Reading a helical minibinder's interface with an ImmA/IrrE family metallo-endopeptidase

The target, from Dermabacteraceae: MECPLPLRTSGRRRRTHHPMTTTSLPDTWTGPTTNQLIDSATDAGLIVCWISPRHPRQAAYAHAGGIIWLRRDLTDAEARSLLAHELGHCYYGDDGPQPPDIEARAWRWAARLLITDGAYAMAERQVGPSVPGLAEHLHVTSEAVAAYQSILRRVA

The starting binder: SKEMKKKLQKEAKIMNKEYDDFLAMVEDLKNSSSSKKEKKEYDEQMAAVKEQQKKKMEKLEKEIAAQ

The predicted pose of the binder on its target:
């Protein structure tokens, strides 16, 4: 029995071409890097571990032990976003399996951390409002972008 | 207080269970791996987690003793 693929929208349909030199423009997004998020976790007394791609789950947080673990095969955008999401569970003290509302709350927390208002406005101007395009441009997952957009609707 | 001591002892039990469950998961992943490099990385991660567990348990045991 094969494991279902959660990201079935793979494949590049178009390229956003910005010629880059290795000396001047490595990244165009803002917000904390994966290493900065790991440092934040360590400062909070957590340990971050990396595990086999054979594990079916991408990431988890164990509240009492203060353990975050992530799969090794994550892209940097995935690792950054999922680590921020698990830190959101840490912030709220979430323990055990989470219902959709609690998952959404953790994603909103992650979105506020990963996506600044300025970076979002710039990205939307450059690539439009579609979640996949914004996720690629902002170097986050679709869940983080969708959560950010949900915050905007709440402010209105 | 007696109530605080019981709360801390329950916390310690839950924390140890979470560490043991994580270590068991990593041990299973290690045993199913064919890569010497991956096995070594798991051993290093398990050692780091065991050291963190030791430190957290020592701190919690001091808090329990102070009750």
């Amino acid at each position: 029995m094969e494991c279902p693929l959660p990201l079935r929208t793979s494949g590049r349909r178009r390229r956003t071409h910005h010629p880059m030199t290795t000396t001047s423009l490595p990244d165009t997004w803002t917000g904390p890097t994966t290493n900065q998020l790991i440092d934040s976790a360590t400062d909070a007394g957590l340990i971050v571990c990396w595990i086999s791609p054979r594990h079916p789950r991408q990431a988890a947080y164990a509240h009492a032990g203060g353990i975050i673990w992530l799969r090794r095969d994550l892209t940097d955008a995935e690792a950054r976003s999922l680590l921020a999401h698990e830190l959101g569970h840490c912030y709220y003290g979430d323990d055990g399996p989470q219902p959709p509302d609690i998952e959404a709350r953790a994603w909103r927390w992650a979105a506020r951390l990963l996506i600044t208002d300025g970076a979002y406005a710039m990205a939307e101007r450059q690539v439009g409002p579609s979640v996949p395009g914004l996720a690629e441009h902002l170097h986050v997952t679709s869940e983080a972008v969708a959560a950010y957009q949900s915050i905007l609707r709440r402010v209105a | 207080s007696k109530e605080m001591k019981k709360k801390l002892q329950k916390e310690a039990k839950i924390m140890n269970k979470e560490y043991d469950d994580f270590l068991a998961m990593v041990e299973d992943l290690k045993n199913s791996s064919s890569s010497k490099k991956e096995k070594k990385e798991y051993d290093e991660q398990m050692a780091a987690v065991k050291e963190q567990q030791k430190k957290k348990m020592e701190k919690l045991e001091k808090e329990i003793a102070a009750q």

The binder's two helices lie across a nonpolar strand surface formed by the target's Ile47, Cys49, Ile51, Ile67 and Trp69. On one side are target Gly45, Ala64 and Gly65; on the other, Ser52, Arg54, His55 and Arg72. All structures and outcomes here come from computation, not experiment. Every edit is in the binder, and each variant is compared with the working design, the best so far.

Problem. Is M15A+E18A worth making?

Solution. Probably not; binding is predicted to fall. In binder helix 1, Met15 packs on target Ala64, while Glu18 lies against Ala62 and Ala64 and hydrogen-bonds to the Ala64 and Gly65 backbone. Alanines probably cannot replace that grip, but the variant cannot be placed reliably, and neither edit is tested alone.

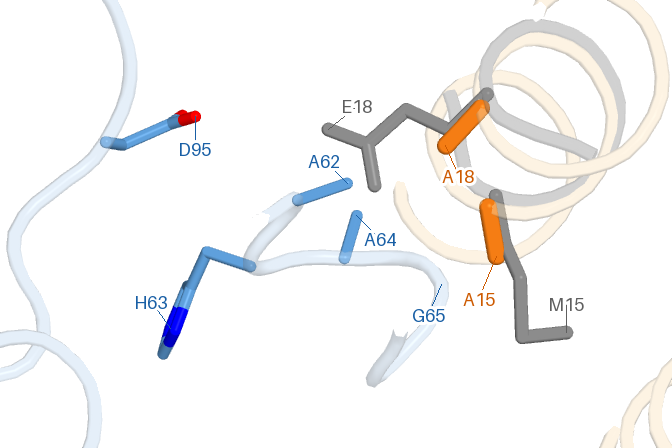
M15A+E18A overlaid on the earlier pose near target Ala64 and Gly65, with old side chains gray, new ones orange and target residues blue. These views use one predicted model apiece and draw its polar contacts as dashes; the discussion ignores those that don't recur across predictions.

Problem. Is Y42F expected to gain or lose affinity?

Solution. It is expected to lose a great deal. Binder Tyr42, in helix 2, hydrogen-bonds to the backbone of target Ser52. Phenylalanine lacks only the hydroxyl, yet no dependable pose emerges, suggesting that this bond anchors the helix.

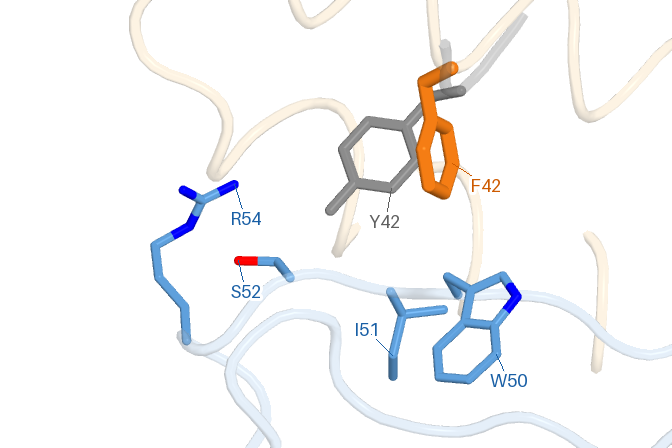
Y42F overlaid on the earlier pose, beside target Ile51 and Ser52.

Problem. Is Q52H positive, negative or null for predicted affinity?

Solution. Strongly positive, by prediction. Binder Gln52, in helix 2, simply rests on target Ile47. Histidine keeps that contact, adds Leu46 and hydrogen-bonds to the Gly45 backbone. A flat, polar ring seems well suited to a spot where nonpolar side chains border exposed backbone. Q52H enters the working design.

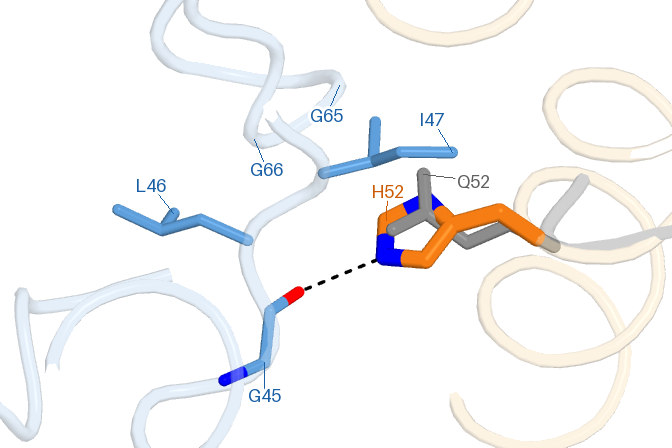
Q52H with target Gly45, Leu46 and Ile47.

Problem. Would E18A+H52Q bind any differently from the working design?

Solution. Yes, much more weakly, the prediction says. The edits remove the side chains with which the binder engages target Ala64 and Gly65 (Glu18) and Gly45 and Leu46 (His52), and the pose becomes uncertain. Undoing Q52H is presumably costly by itself, so the share due to E18A is unclear.

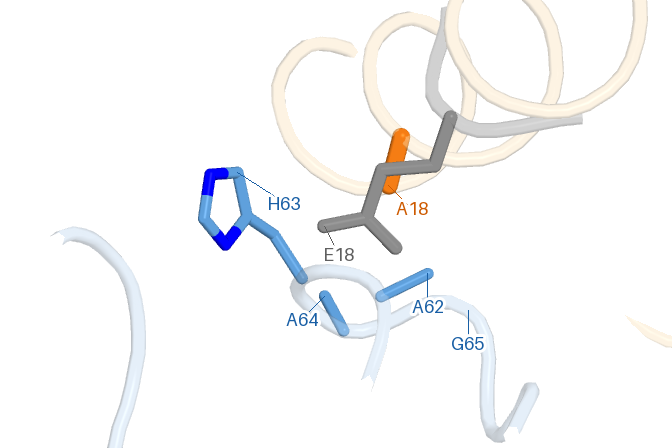
E18A, one of the paired edits, by target Ala62, Ala64 and Gly65.

Problem. What does L29H do to the interaction?

Solution. It is predicted to tighten it. Binder Leu29, late in helix 1, packs on target Ile51 and Ser52. Histidine retains both, reaches His55 and hydrogen-bonds to the Ser52 backbone. The wider coverage may outweigh the loss of Leu29's backbone bond and binder Glu38's salt bridge to target Arg54. L29H is carried forward.

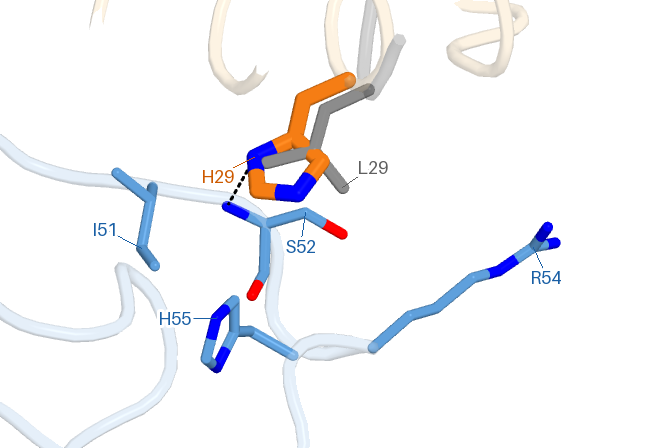
L29H among target Ile51, Ser52, Arg54 and His55.

Problem. Is predicted binding better after Y19W+H29I?

Solution. No, it is modelled as far worse. Binder Tyr19, in helix 1, packs on target Gly65 and Ile67 and hydrogen-bonds to the Gly65 backbone; tryptophan keeps only Ile67. Binder Ile29 touches Ser52 but loses the hydrogen bond and the target's Ile51 and His55. Either edit could be responsible.

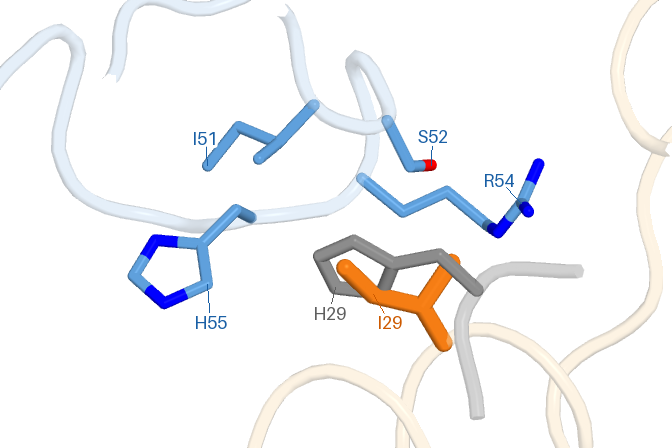
H29I, one of the paired edits, near target Ile51, Ser52 and His55.

Problem. Is H29T worthwhile?

Solution. Probably not; a steep drop in binding is predicted. Like isoleucine, threonine packs only on target Ser52. Short and branched near the backbone, it apparently cannot span the distance to Ile51 and His55, and its hydroxyl does not restore the hydrogen bond.

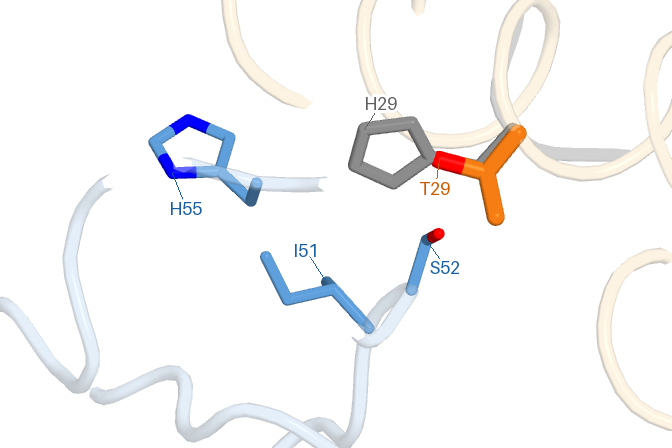
H29T facing target Ile51, Ser52 and His55.

Problem. Should E18L+Q45V gain or lose affinity in the model?

Solution. A large loss is expected. Binder Glu18 hydrogen-bonds to the backbone of target Ala64 and Gly65, and binder Gln45, in helix 2, to that of Trp50 while packing on Cys49 and Trp50. Nonpolar side chains cannot make such bonds, which may explain why no convincing pose is found, although the edits cannot be separated.

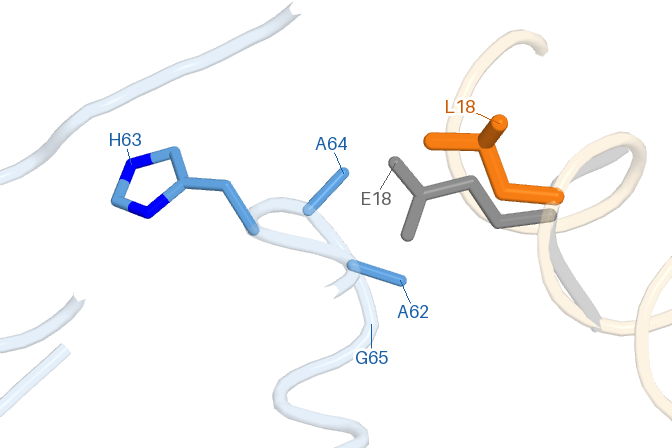
E18L overlaid on the earlier pose, near target Ala64 and Gly65.

Problem. How does V49Y rate for computed affinity?

Solution. Very negative, most likely. Binder Val49, in helix 2, only grazes target Ile47 and Cys49. Tyrosine packs on Ile47 and Ile67, but binder Tyr19 loses its hold on target Gly65, and Glu18 its bond to Ala64. The bulky ring seems to displace more valuable contacts than it makes.

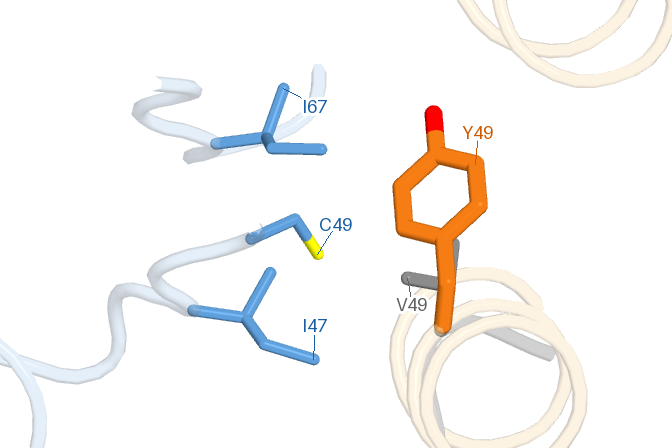
V49Y with target Ile47, Cys49 and Ile67.

Problem. Would S32A change how tightly the binder holds?

Solution. Essentially no change is predicted. Binder Ser32, at the end of helix 1, just brushes target Arg54 in this design, and alanine does likewise. The working design keeps serine.

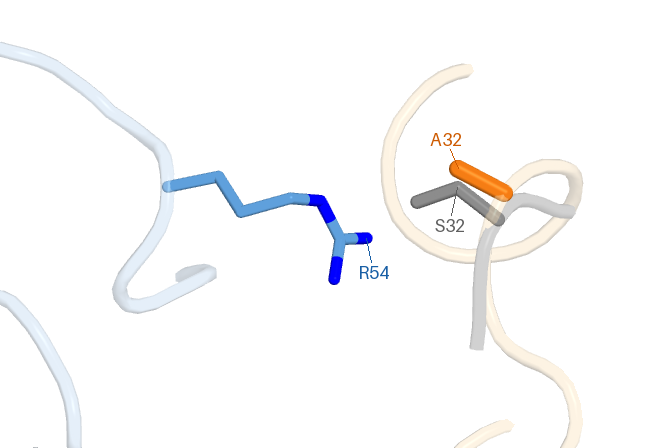
S32A beside target Arg54.

Problem. What effect does I14A+K56R have on the interaction?

Solution. The computed interaction tightens. Binder position 14, in helix 1, hardly meets target Ala64 before or after. In helix 2, binder Lys56 packs on Gly65; arginine does too, and adds hydrogen bonds to the Ala64 and Gly65 backbone. Its several donors make it the plausible cause, though it is not isolated. Both edits are kept.

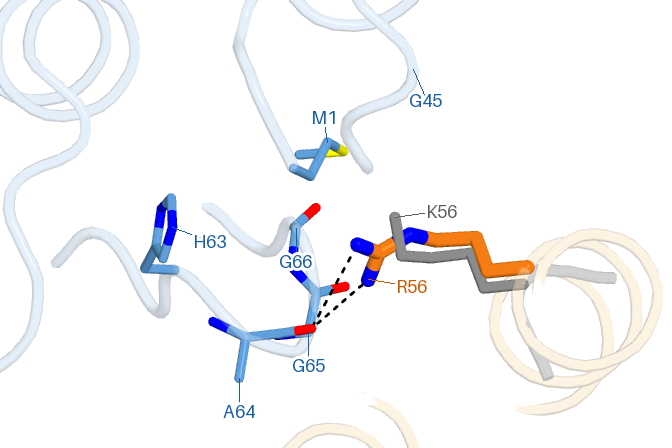
K56R, one of the paired edits, by target Ala64, Gly65 and Gly66.

Problem. Does H29F improve binding?

Solution. No; predicted binding is about the same. Phenylalanine covers target Ile51, Ser52 and His55 and adds Arg54, without histidine's hydrogen bond. Ring packing may therefore be what matters here, or the extra contact may offset the missing bond. Binder His29 stays.

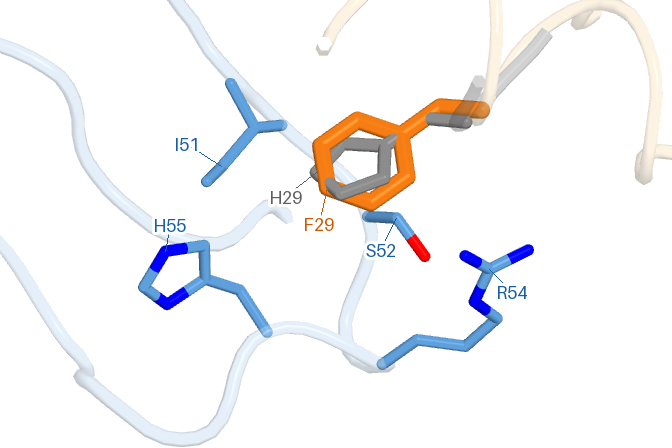
H29F against target Ile51, Ser52, Arg54 and His55.

Problem. Is S32A+H52Q worth adopting?

Solution. Probably not; weaker binding is expected. Binder Ser32 now hydrogen-bonds to target Arg54, which alanine cannot do. Binder Gln52 keeps the Gly45 bond and Ile47 contact but loses target Leu46 and Gly66. Since S32A alone was neutral earlier, the missing ring packing is the likelier cause.

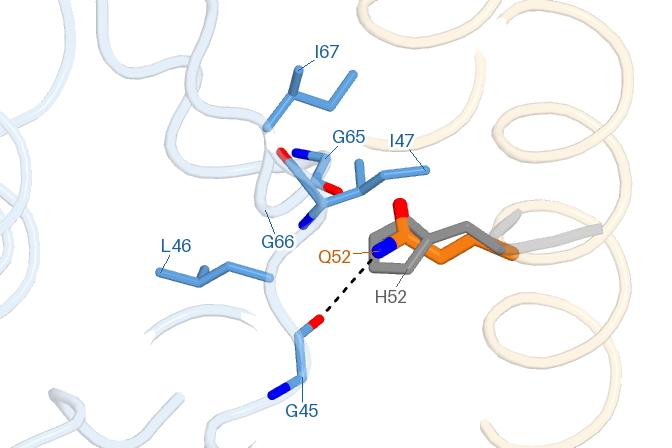
H52Q, one of the paired edits, with target Gly45, Leu46, Ile47 and Gly66.

Problem. Is Y19N+F22I predicted to gain or lose affinity?

Solution. A sharp loss is predicted. Binder Phe22, midway along helix 1, spreads over target Cys49, Ile51, Ile67 and Trp69; isoleucine reaches only Ile67 and Trp69. Binder Asn19 loses Ile67 and the Gly65 bond. Together the smaller side chains probably leave the nonpolar surface poorly covered.

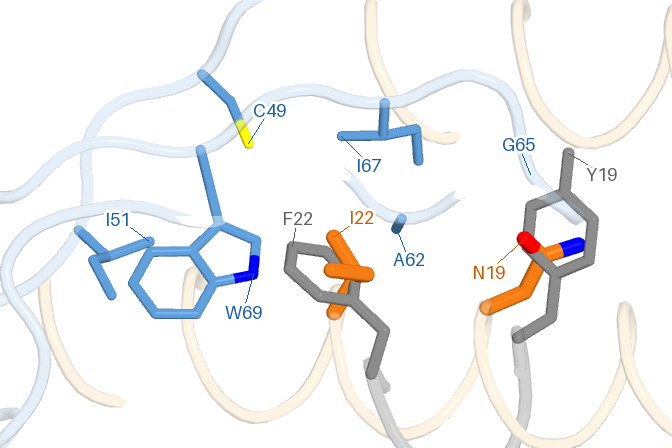
Y19N+F22I over target Cys49, Ile51, Gly65, Ile67 and Trp69.

Problem. Does E41L count as positive, negative or null for predicted affinity?

Solution. Null, most likely. Binder Glu41, in helix 2, forms a salt bridge with target Arg72, whereas leucine makes no lasting contact. The charge pair evidently adds little, perhaps because water competes for it. Glu41 remains.

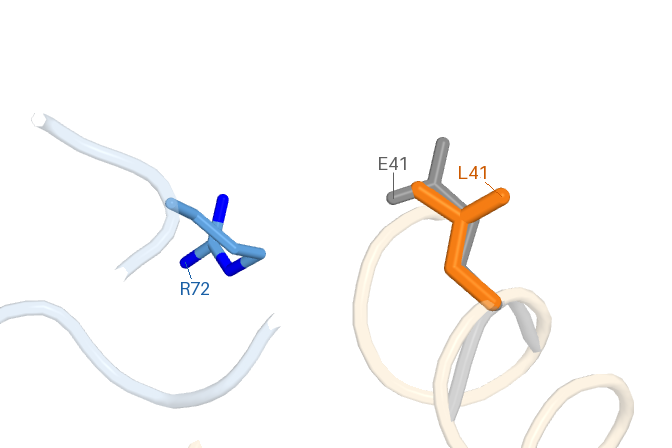
E41L near target Arg72.

Problem. Would H29W+Y42D bind differently?

Solution. Yes, far more weakly in the model. Binder Trp29 contacts target Ser52, Arg54, His55 and Pro56 but leaves Ile51. Binder Asp42 trades tyrosine's Ile51 packing and hydrogen bonds for a salt bridge with Arg72. Both positions lose their bonds to the Ser52 backbone. Y42F suggests that losing tyrosine could suffice, so tryptophan's own effect is unknown.

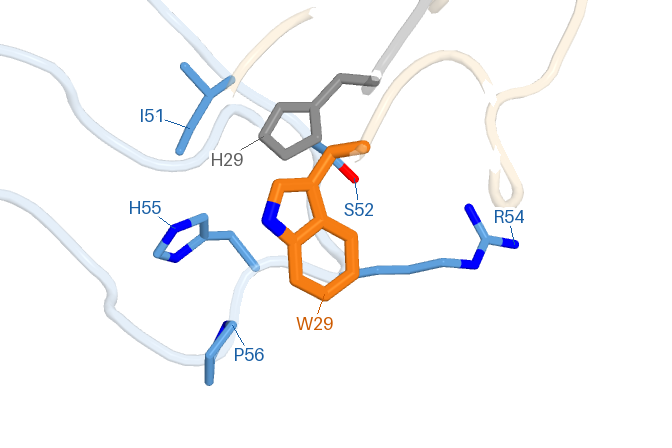
H29W, one of the paired edits, with target Ile51, Ser52, His55 and Pro56.

The best design overall carries I14A+L29H+Q52H+K56R, has a confidently modelled interface and is predicted to bind far better than the start: SKEMKKKLQKEAKAMNKEYDDFLAMVEDHKNSSSSKKEKKEYDEQMAAVKEHQKKRMEKLEKEIAAQ

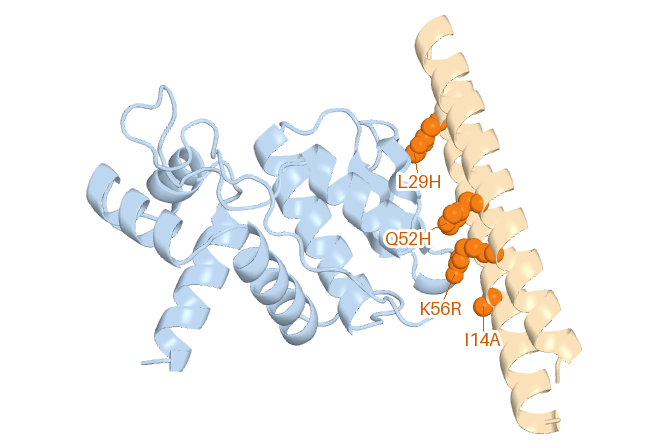
The final complex, with target pale blue, binder pale orange and side chains changed from the start as orange spheres.

For this target, the predictions favor rings over its nonpolar surface and hydrogen bonds to its exposed backbone. Single edits give the firmest guidance: binder position 42 wants tyrosine's hydroxyl for target Ser52, position 52 a histidine against Gly45, Leu46 and Ile47, and position 29 a histidine or phenylalanine spanning Ile51 and His55. Paired edits point, less certainly, to binder Phe22 on the nonpolar strands, Gln45 at target Trp50, and Glu18, Tyr19 and Arg56 around target Ala64 and Gly65.

The predictions disfavor short branched residues at binder position 29, a bulky ring at 49, and removing groups that bond to the target's backbone at 18, 42 and 45, with only 42 tested alone. Binder Ser32 and Glu41, facing the target's arginines, appear to matter little.